Client: The target is a Knr4/Smi1-like domain-containing protein from Bacillaceae.

Target sequence: MLYEKFVKKAKQQDERNDFAELEDSTSKSLPEPVRKFYSYANPVDVELRMSDLTSIKLYSADSLPALQQEYRMPEEFFVVATREGDPIFIKNGKVYTAVHGAGEWEKELLFNSFNEFLENIIDQIKL

Starting binder sequence: MKTEAELLQEVVLEEVKKLEEILKDIEKYGVKKAKKEMNKIHEFLVENKDKLDKKVIKEIAEYMLIINDDLKQYLPGGRKPSKQEKDYKELLQ

Computed backbone of the complex, before any changes:
């Protein structure tokens, strides 16, 4: 199962990576592909080092509303993770990133689905 | 002839120099490039902590924590100490 494999790999990389149960009231605010994953495993303090030396941070459901506000993204975007401070966000079921820093943001398509994002992490996580 | 500890020290100090060059012109290089270099230094220190001079480890760890705090001003979002920050704090003890 994709979600089980993801959780296993995350914990294998660093035992401090943890996952909890998702309360029903918080699940309603999540877009469907994110809600499905978070209903299985709500990340708690999850940071993943990738083979290219970048780190990807996943946020607990309780932290996601504040994350949306901090990035001030348009409402059609949903930030689900960060890569070294750059947002990883979902729009229309696809996964994007943008360079956050000086100047204007330029959106880059990363994956055609949230599950492809999870699969890429499983494949690239540095063990 | 140099010892293993001396060779490892030279490697990590060269990486610290690279990080310093990035930080001198952060608008040109970008925060992401600085953080990748910081991650490289972090991995090197953790992997070699038993082979490096403890004074050198502590000096670099203190410096990395300062740089990390400075870089937070460019990045919304991180409120908890990162695992990297926790590792450096542990190395200082």
């Amino acid at each position: 199962m994709l979600y089980e494999k993801f959780v296993k790999k995350a914990k294998q990389q660093d035992e401090r990576n943890d996952f909890a149960e998702l309360e029903d009231s918080t699940s309603k605010s999540l877009p469907e592909p994110v809600r499905k994953f978070y209903s299985y495993a709500n990340p708690v303090d999850v940071e993943l080092r990738m083979s290219d030396l970048t780190s990807i941070k996943l946020y607990s459901a309780d932290s996601l509303p504040a994350l949306q506000q901090e990035y001030r993204m348009p409402e059609e975007f949903f930030v689900v993770a960060t890569r070294e401070g750059d947002p990883i966000f979902i729009k229309n079921g696809k996964v994007y990133t943008a360079v956050h820093g000086a100047g204007e943001w330029e959106k880059e398509l990363l994956f055609n689905s949230f599950n492809e994002f999870l699969e890429n992490i499983i494949d690239q996580i540095k063990l | 002839m140099k010892t293993e500890a001396e060779l490892l020290q030279e490697v990590v100090l060269e990486e610290v120099k690279k990080l310093e060059e990035i930080l001198k012109d952060i608008e040109k290089y970008g925060v992401k490039k600085a953080k990748k270099e910081m991650n490289k230094i972090h991995e090197f220190l953790v992997e070699n902590k038993d082979k490096l001079d403890k004074k050198v480890i502590k000096e670099i760890a203190e410096y990395m924590l300062i740089i990390n705090d400075d870089l937070k001003q460019y990045l919304p979002g991180g409120r908890k100490p990162s695992k990297q920050e926790k590792d450096y704090k542990e190395l200082l003890q």

Consultant: Every structure and every effect on binding here is a computational prediction, not a measurement.

Client: Does Lys40Arg/Tyr74Val/Leu75Ala strengthen the binder's hold on the target?

Consultant: No, predicted binding is far weaker, with no reliable bound arrangement. In the starting binder, Lys40 rests on target Leu53, while Tyr74 and Leu75 only graze the target. Shrinking those two might undermine the binder's own packing, but the three effects cannot be separated.

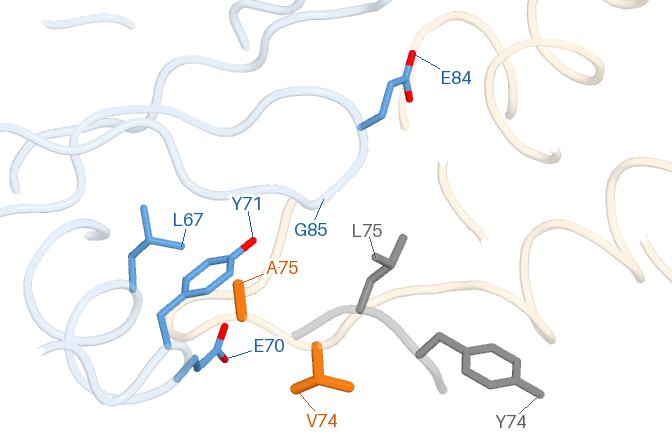
Tyr74Val and Leu75Ala overlaid on the earlier pose near target Tyr71, Glu84 and Gly85, with old side chains gray, new ones orange and target residues blue. Dashes in these pictures mark polar contacts in a single prediction; a bond that most other predictions lack is treated as absent in the text.

Client: Does binding survive Asn39Ile/Lys40Ile/Leu75Asn intact?

Consultant: No, it is predicted to weaken sharply, and the binder's placement becomes uncertain. Binder Asn39 hydrogen-bonds to target Glu84 and the Leu53 backbone, which an isoleucine side chain cannot do. That may contribute, though the other replacements could too.

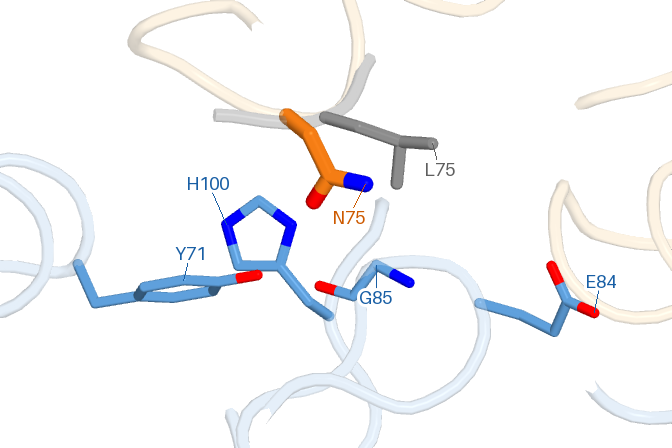
Leu75Asn overlaid on the earlier pose near target Glu84, Gly85 and His100.

Client: Would Lys35Ile/Lys83Glu/Lys86Tyr leave binding unaffected?

Consultant: No, computed binding drops steeply, leaving no dependable pose. All three binder lysines meet acidic target residues: Lys35 lies on Glu84, Lys83 against Asp14 and Glu47, and Lys86 pairs with Asp45. Removing three positive charges and adding a negative one probably suits this surface poorly.

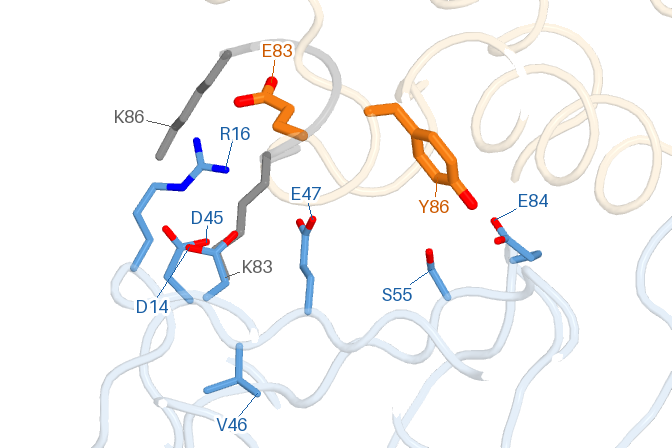
Lys83Glu and Lys86Tyr overlaid on the earlier pose near target Asp14, Asp45 and Glu47.

Client: Should Lys35Arg/Leu75His/Ser82Arg be considered a downgrade?

Consultant: Yes, a large predicted downgrade, without a trustworthy pose. Binder position 35 keeps its charge, and Ser82 only brushes target Glu47, so the old contacts explain little. Every design that changes Leu75 so far has fared badly, but none changes it alone.

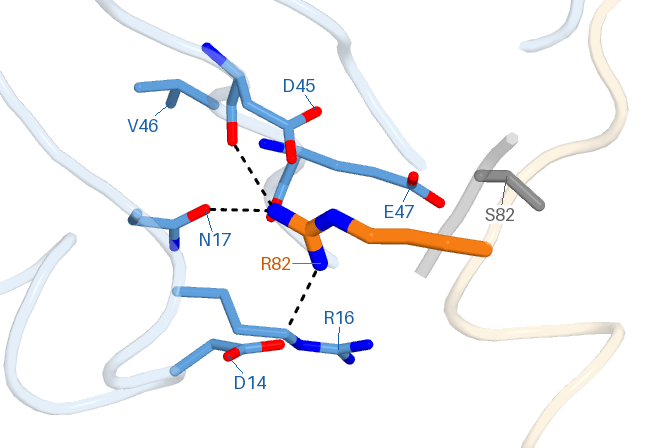
Ser82Arg near target Asp45, Val46 and Glu47.

Client: Could His42Arg cost the binder some grip?

Consultant: Yes, the modelled grip loosens greatly, and no convincing pose remains. His42, in the binder's second helix, just reaches target Arg49, so an arginine there plausibly brings repulsion. The starting sequence remains the working design.

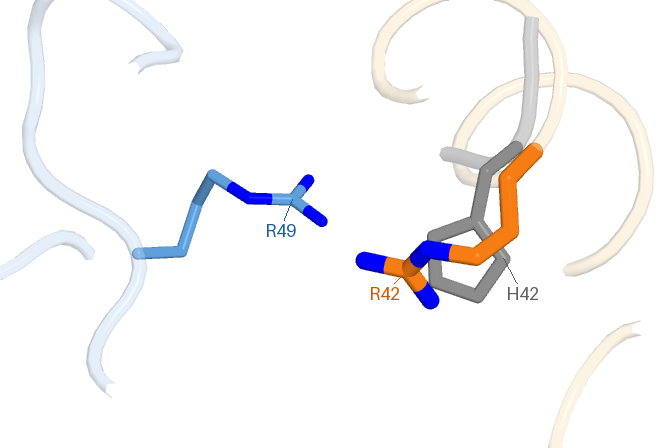
His42Arg overlaid on the earlier pose beside target Arg49.

Client: Does Lys32Arg/Lys35Arg/Lys83Arg strengthen binding?

Consultant: Yes, predicted binding strengthens, and this becomes the working design. Binder Arg32 keeps the salt bridge to target Asp86, while Arg35 adds one to Glu84. The binder's Arg83, in its fourth helix, gains a bridge to target Asp14 and a hydrogen bond to the Glu47 backbone, despite nearby Arg16. Arginine's broad, charged tip suits carboxylates and backbone oxygens, though no single replacement can take the credit.

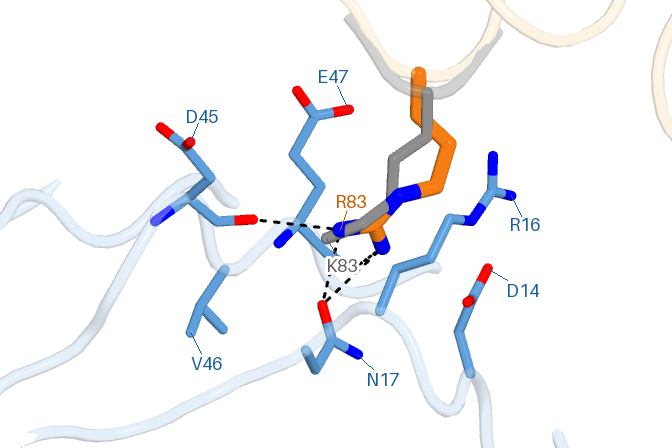
Lys83Arg among target Asp14, Arg16, Asn17, Asp45 and Glu47.

Client: Does binding come through His42Arg/Glu43Asp/Asn68Glu intact?

Consultant: No, it weakens in the prediction. Binder Arg42 puts positive charge near target Arg49. Asp43 retains Glu43's salt bridges to target Arg49 and Lys126, but the shorter side chain no longer packs against them. Binder position 68 has no steady contact either way. Repulsion and lost packing could both contribute.

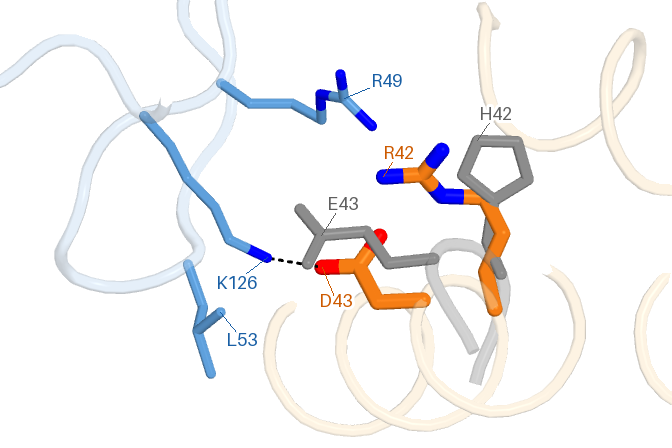
His42Arg and Glu43Asp near target Arg49, Leu53 and Lys126.

Client: Is it true that Arg83Glu would leave binding unaffected?

Consultant: No, expected binding falls drastically, with no credible pose. This lone replacement removes the binder arginine's salt bridge and side-chain hydrogen bonds, and brings an acid to target Asp14, Asp45 and Glu47. The site apparently favors positive charge even with target Arg16 present.

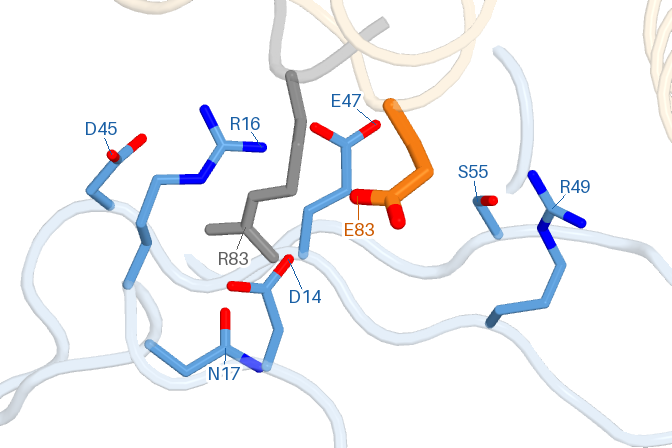
Arg83Glu near target Asp14, Arg16, Asp45 and Glu47.

Client: Is Glu43Lys a downgrade from the working design?

Consultant: Yes, a predicted downgrade. Binder Lys43 lies against target Leu53 and Lys126, but both salt bridges are gone and its charge now faces that of Lys126. This basic patch seems to prefer an acidic partner.

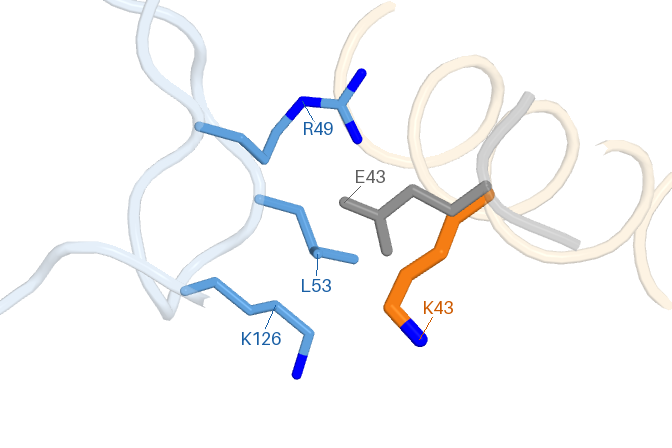
Glu43Lys beside target Arg49, Leu53 and Lys126.

Client: Could Arg83Ser loosen the grip?

Consultant: Yes, the computed grip loosens. Binder Ser83 keeps only the hydrogen bond from its backbone to target Glu47, losing the packing and the links to Asp14, Asn17 and Asp45. The loss is milder than with glutamate, perhaps because serine adds no repulsion.

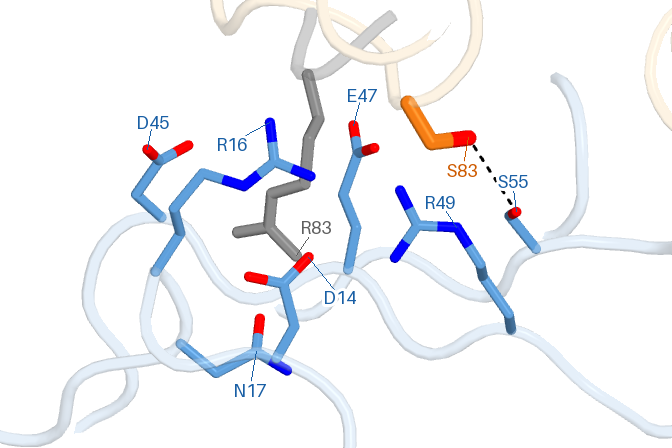
Arg83Ser near target Asp14, Asn17, Asp45 and Glu47.

Client: Does Pro76Ala make binding stronger?

Consultant: No, predicted binding is much weaker, and the binder finds no well-defined position. Pro76 sits in a binder loop and nestles against target Tyr71 and Thr82. Alanine offers less nonpolar surface and more backbone freedom, so both the contact and the loop's shape may suffer.

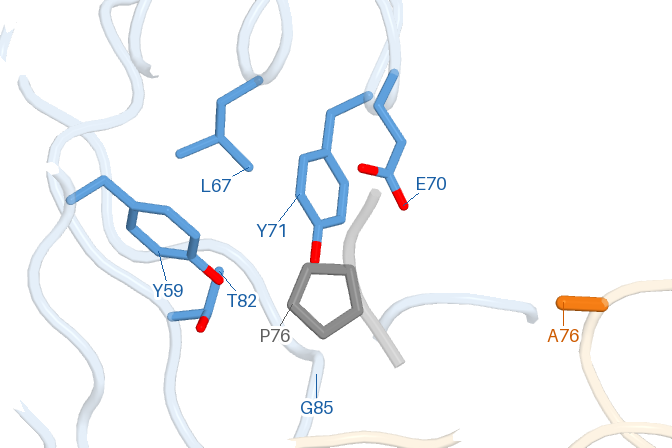
Pro76Ala overlaid on the earlier pose near target Leu67, Tyr71 and Thr82.

Client: Does binding survive Lys40Met/Arg83Lys/Asp87Lys?

Consultant: No, it is predicted to weaken severely, with no reliable docking. Binder Asp87 forms a salt bridge with target Arg16, which lysine would turn into a like-charge encounter. That is a plausible cause, since the starting design docks with Lys83, but Met40's effect near target Leu53 is not isolated.

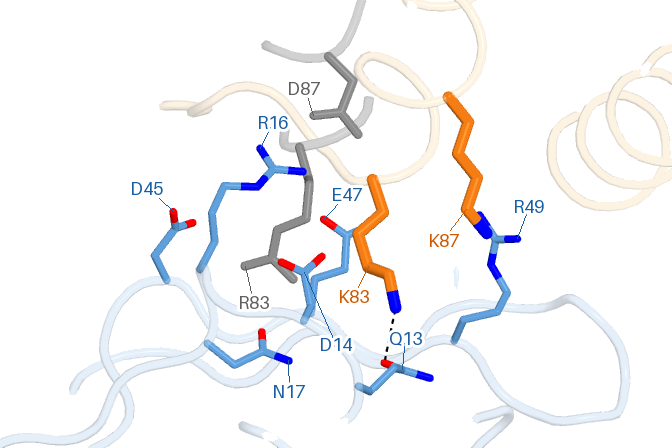
Arg83Lys and Asp87Lys near target Asp14, Arg16 and Glu47.

Client: Would Arg83Pro leave binding as it is?

Consultant: No, modelled binding drops sharply and the pose shifts. Binder Pro83 leans on target Glu47 and Arg49 but makes none of arginine's polar contacts, lacking both the charge and a backbone NH. Binder Asn39 also loses its hydrogen bond to target Glu84. New contacts, including binder Leu75 against Glu84, apparently fail to compensate.

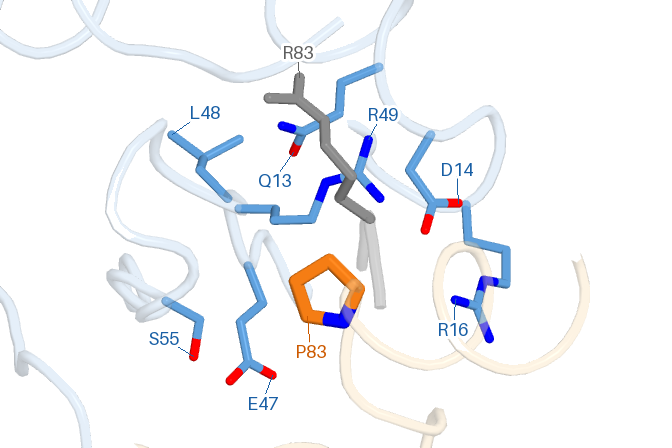
Arg83Pro near target Arg16, Glu47 and Arg49, with the old binder overlaid on the new pose.

Client: Should we count Arg32Phe as a downgrade?

Consultant: No, the prediction is essentially a lateral move. Binder Arg32 pairs with target Asp86 but also sits near the target's own Arg83. Phenylalanine gives up both attraction and repulsion, and packs against target Thr54, Arg83 and Glu84. These effects may cancel. The working design keeps Arg32.

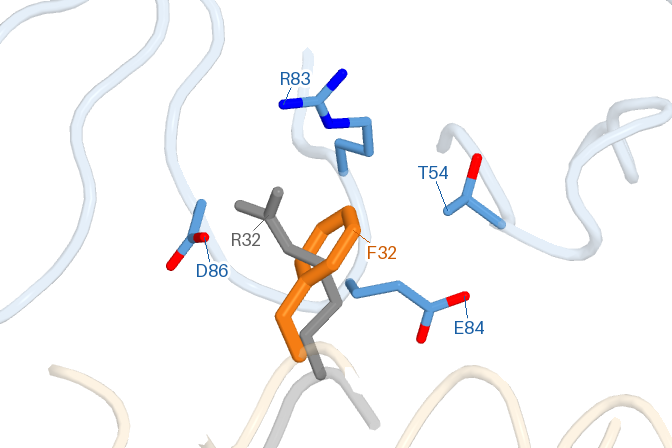
Arg32Phe among target Thr54, Arg83, Glu84 and Asp86.

Client: Could Arg79Lys cost some grip?

Consultant: No, the predicted grip tightens, and Lys79 enters the working design. Binder Arg79 pairs with target Glu70 in the starting model, but by now neither arginine nor lysine makes a steady contact from this loop position. Binder Glu43 even loses its bridge to target Arg49, so the contacts do not explain the gain.

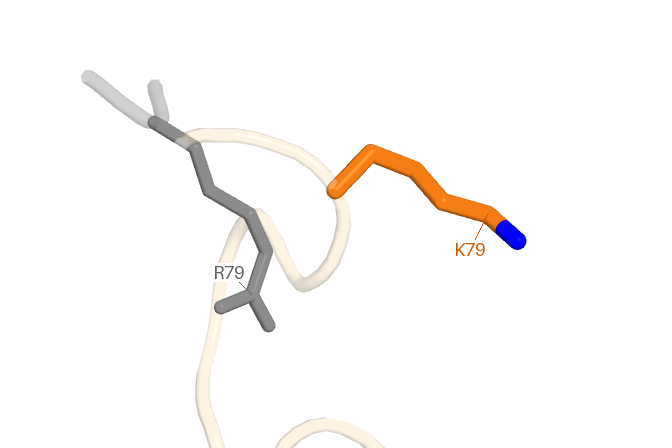
Arg79Lys with the old binder overlaid on the new pose and no target residue close enough to draw.

Client: Does His42Arg strengthen binding in this working design?

Consultant: No, computed binding gets weaker. Binder His42 has no steady contact here, whereas arginine again brings its charge near target Arg49. Binder Asn39 also loses its hydrogen bond and packing with Arg49, suggesting that the repulsion disturbs a useful neighboring contact.

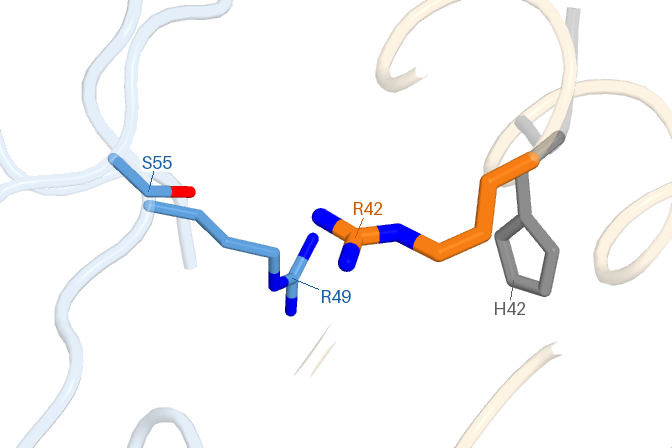
His42Arg near target Arg49 and Ser55.

Client: Does binding survive Ser82Asn intact?

Consultant: Yes, and it is predicted to improve, so Asn82 joins the working design. Binder Ser82 only skims target Glu47, and asparagine has no steady target contact. It might help shape the loop just before binder Arg83, but the contacts supply no explanation.

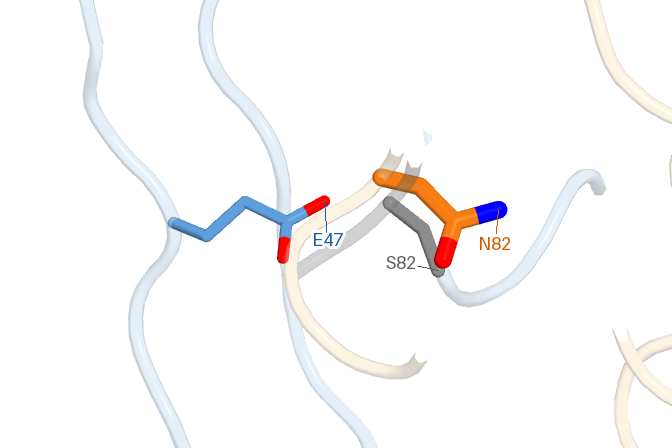
Ser82Asn near target Glu47.

Client: Is it true that Arg83His would leave binding unaffected?

Consultant: No, predicted binding falls a long way. Binder His83 still packs against target Arg16 and Glu47, but arginine's bridges to Asp14 and Asp45 and its hydrogen bond to Asn17 disappear. Binder Lys86 picks up Asp45 without rescuing the design. Histidine, shorter and mostly neutral, seems unable to serve this acidic site.

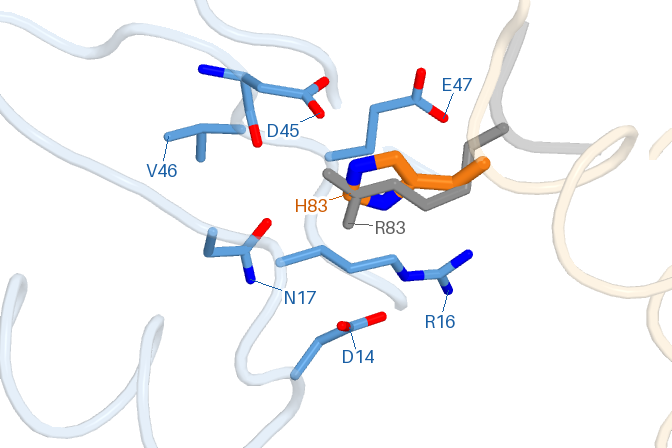
Arg83His among target Asp14, Arg16, Asn17, Asp45 and Glu47.

Client: Is Arg32Lys/Asn39Met/Glu43Asp a downgrade?

Consultant: Yes, a large one in the prediction. Binder Lys32 loses the bridge to target Asp86 yet stays near target Arg83. Met39 keeps its packing on target Arg49 but loses the hydrogen bonds to Arg49, Glu84 and the Leu53 backbone. Asp43 bridges both Arg49 and Lys126. Since position 32 tolerates phenylalanine, I suspect the loss of Asn39, though it is not isolated.

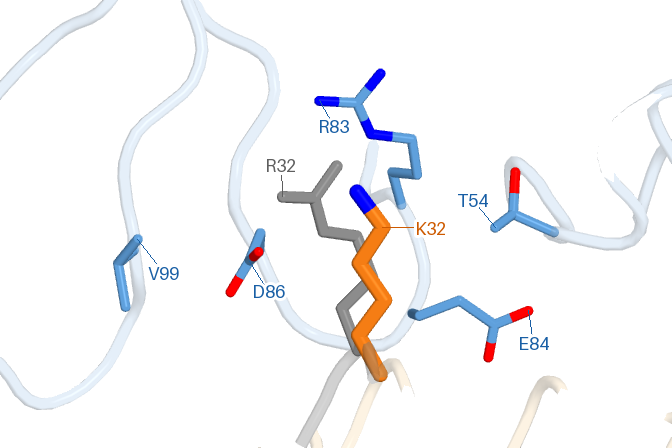
Arg32Lys near target Thr54, Arg83, Glu84 and Asp86.

Client: Which design is best overall?

Consultant: The one carrying Lys32Arg/Lys35Arg/Arg79Lys/Ser82Asn/Lys83Arg. It is predicted to bind far better than the start, with a confidently modelled interface.

Its sequence is: MKTEAELLQEVVLEEVKKLEEILKDIEKYGVRKARKEMNKIHEFLVENKDKLDKKVIKEIAEYMLIINDDLKQYLPGGKKPNRQEKDYKELLQ

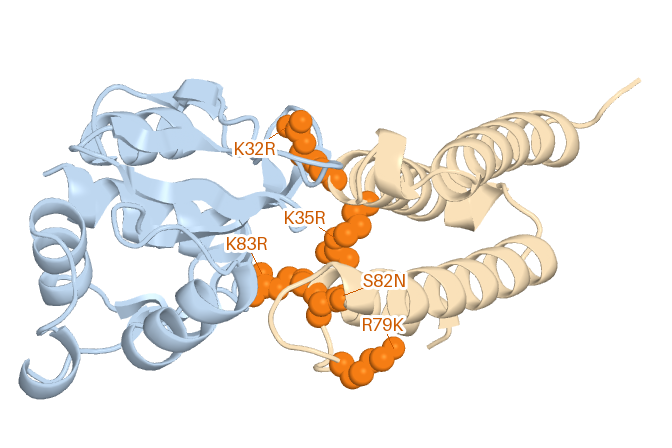
The whole final complex, with the target pale blue, the binder pale orange and side chains that differ from the start as orange spheres.

Client: What does this target want from a binder?

Consultant: The predictions favor a long, positive side chain at binder position 83, ideally arginine, reaching target Asp14, Asn17, Asp45 and Glu47. They also favor Pro76 against target Tyr71, and an acid at 43 facing target Lys126. Single replacements support all three.

Less certainly, they favor arginine at binder 35 for target Glu84, a hydrogen-bonding asparagine at 39, and aspartate at 87 for target Arg16. Binder position 32 accepts arginine or phenylalanine, while Lys79 and Asn82 help for reasons the contacts do not reveal.

The predictions argue against positive charge at binder 42 or 43, acidic or short neutral residues at 83, and trimming Pro76 to alanine. Binder Lys40 and Leu75 also deserve caution, since every design that changes either fares badly, though always alongside other replacements.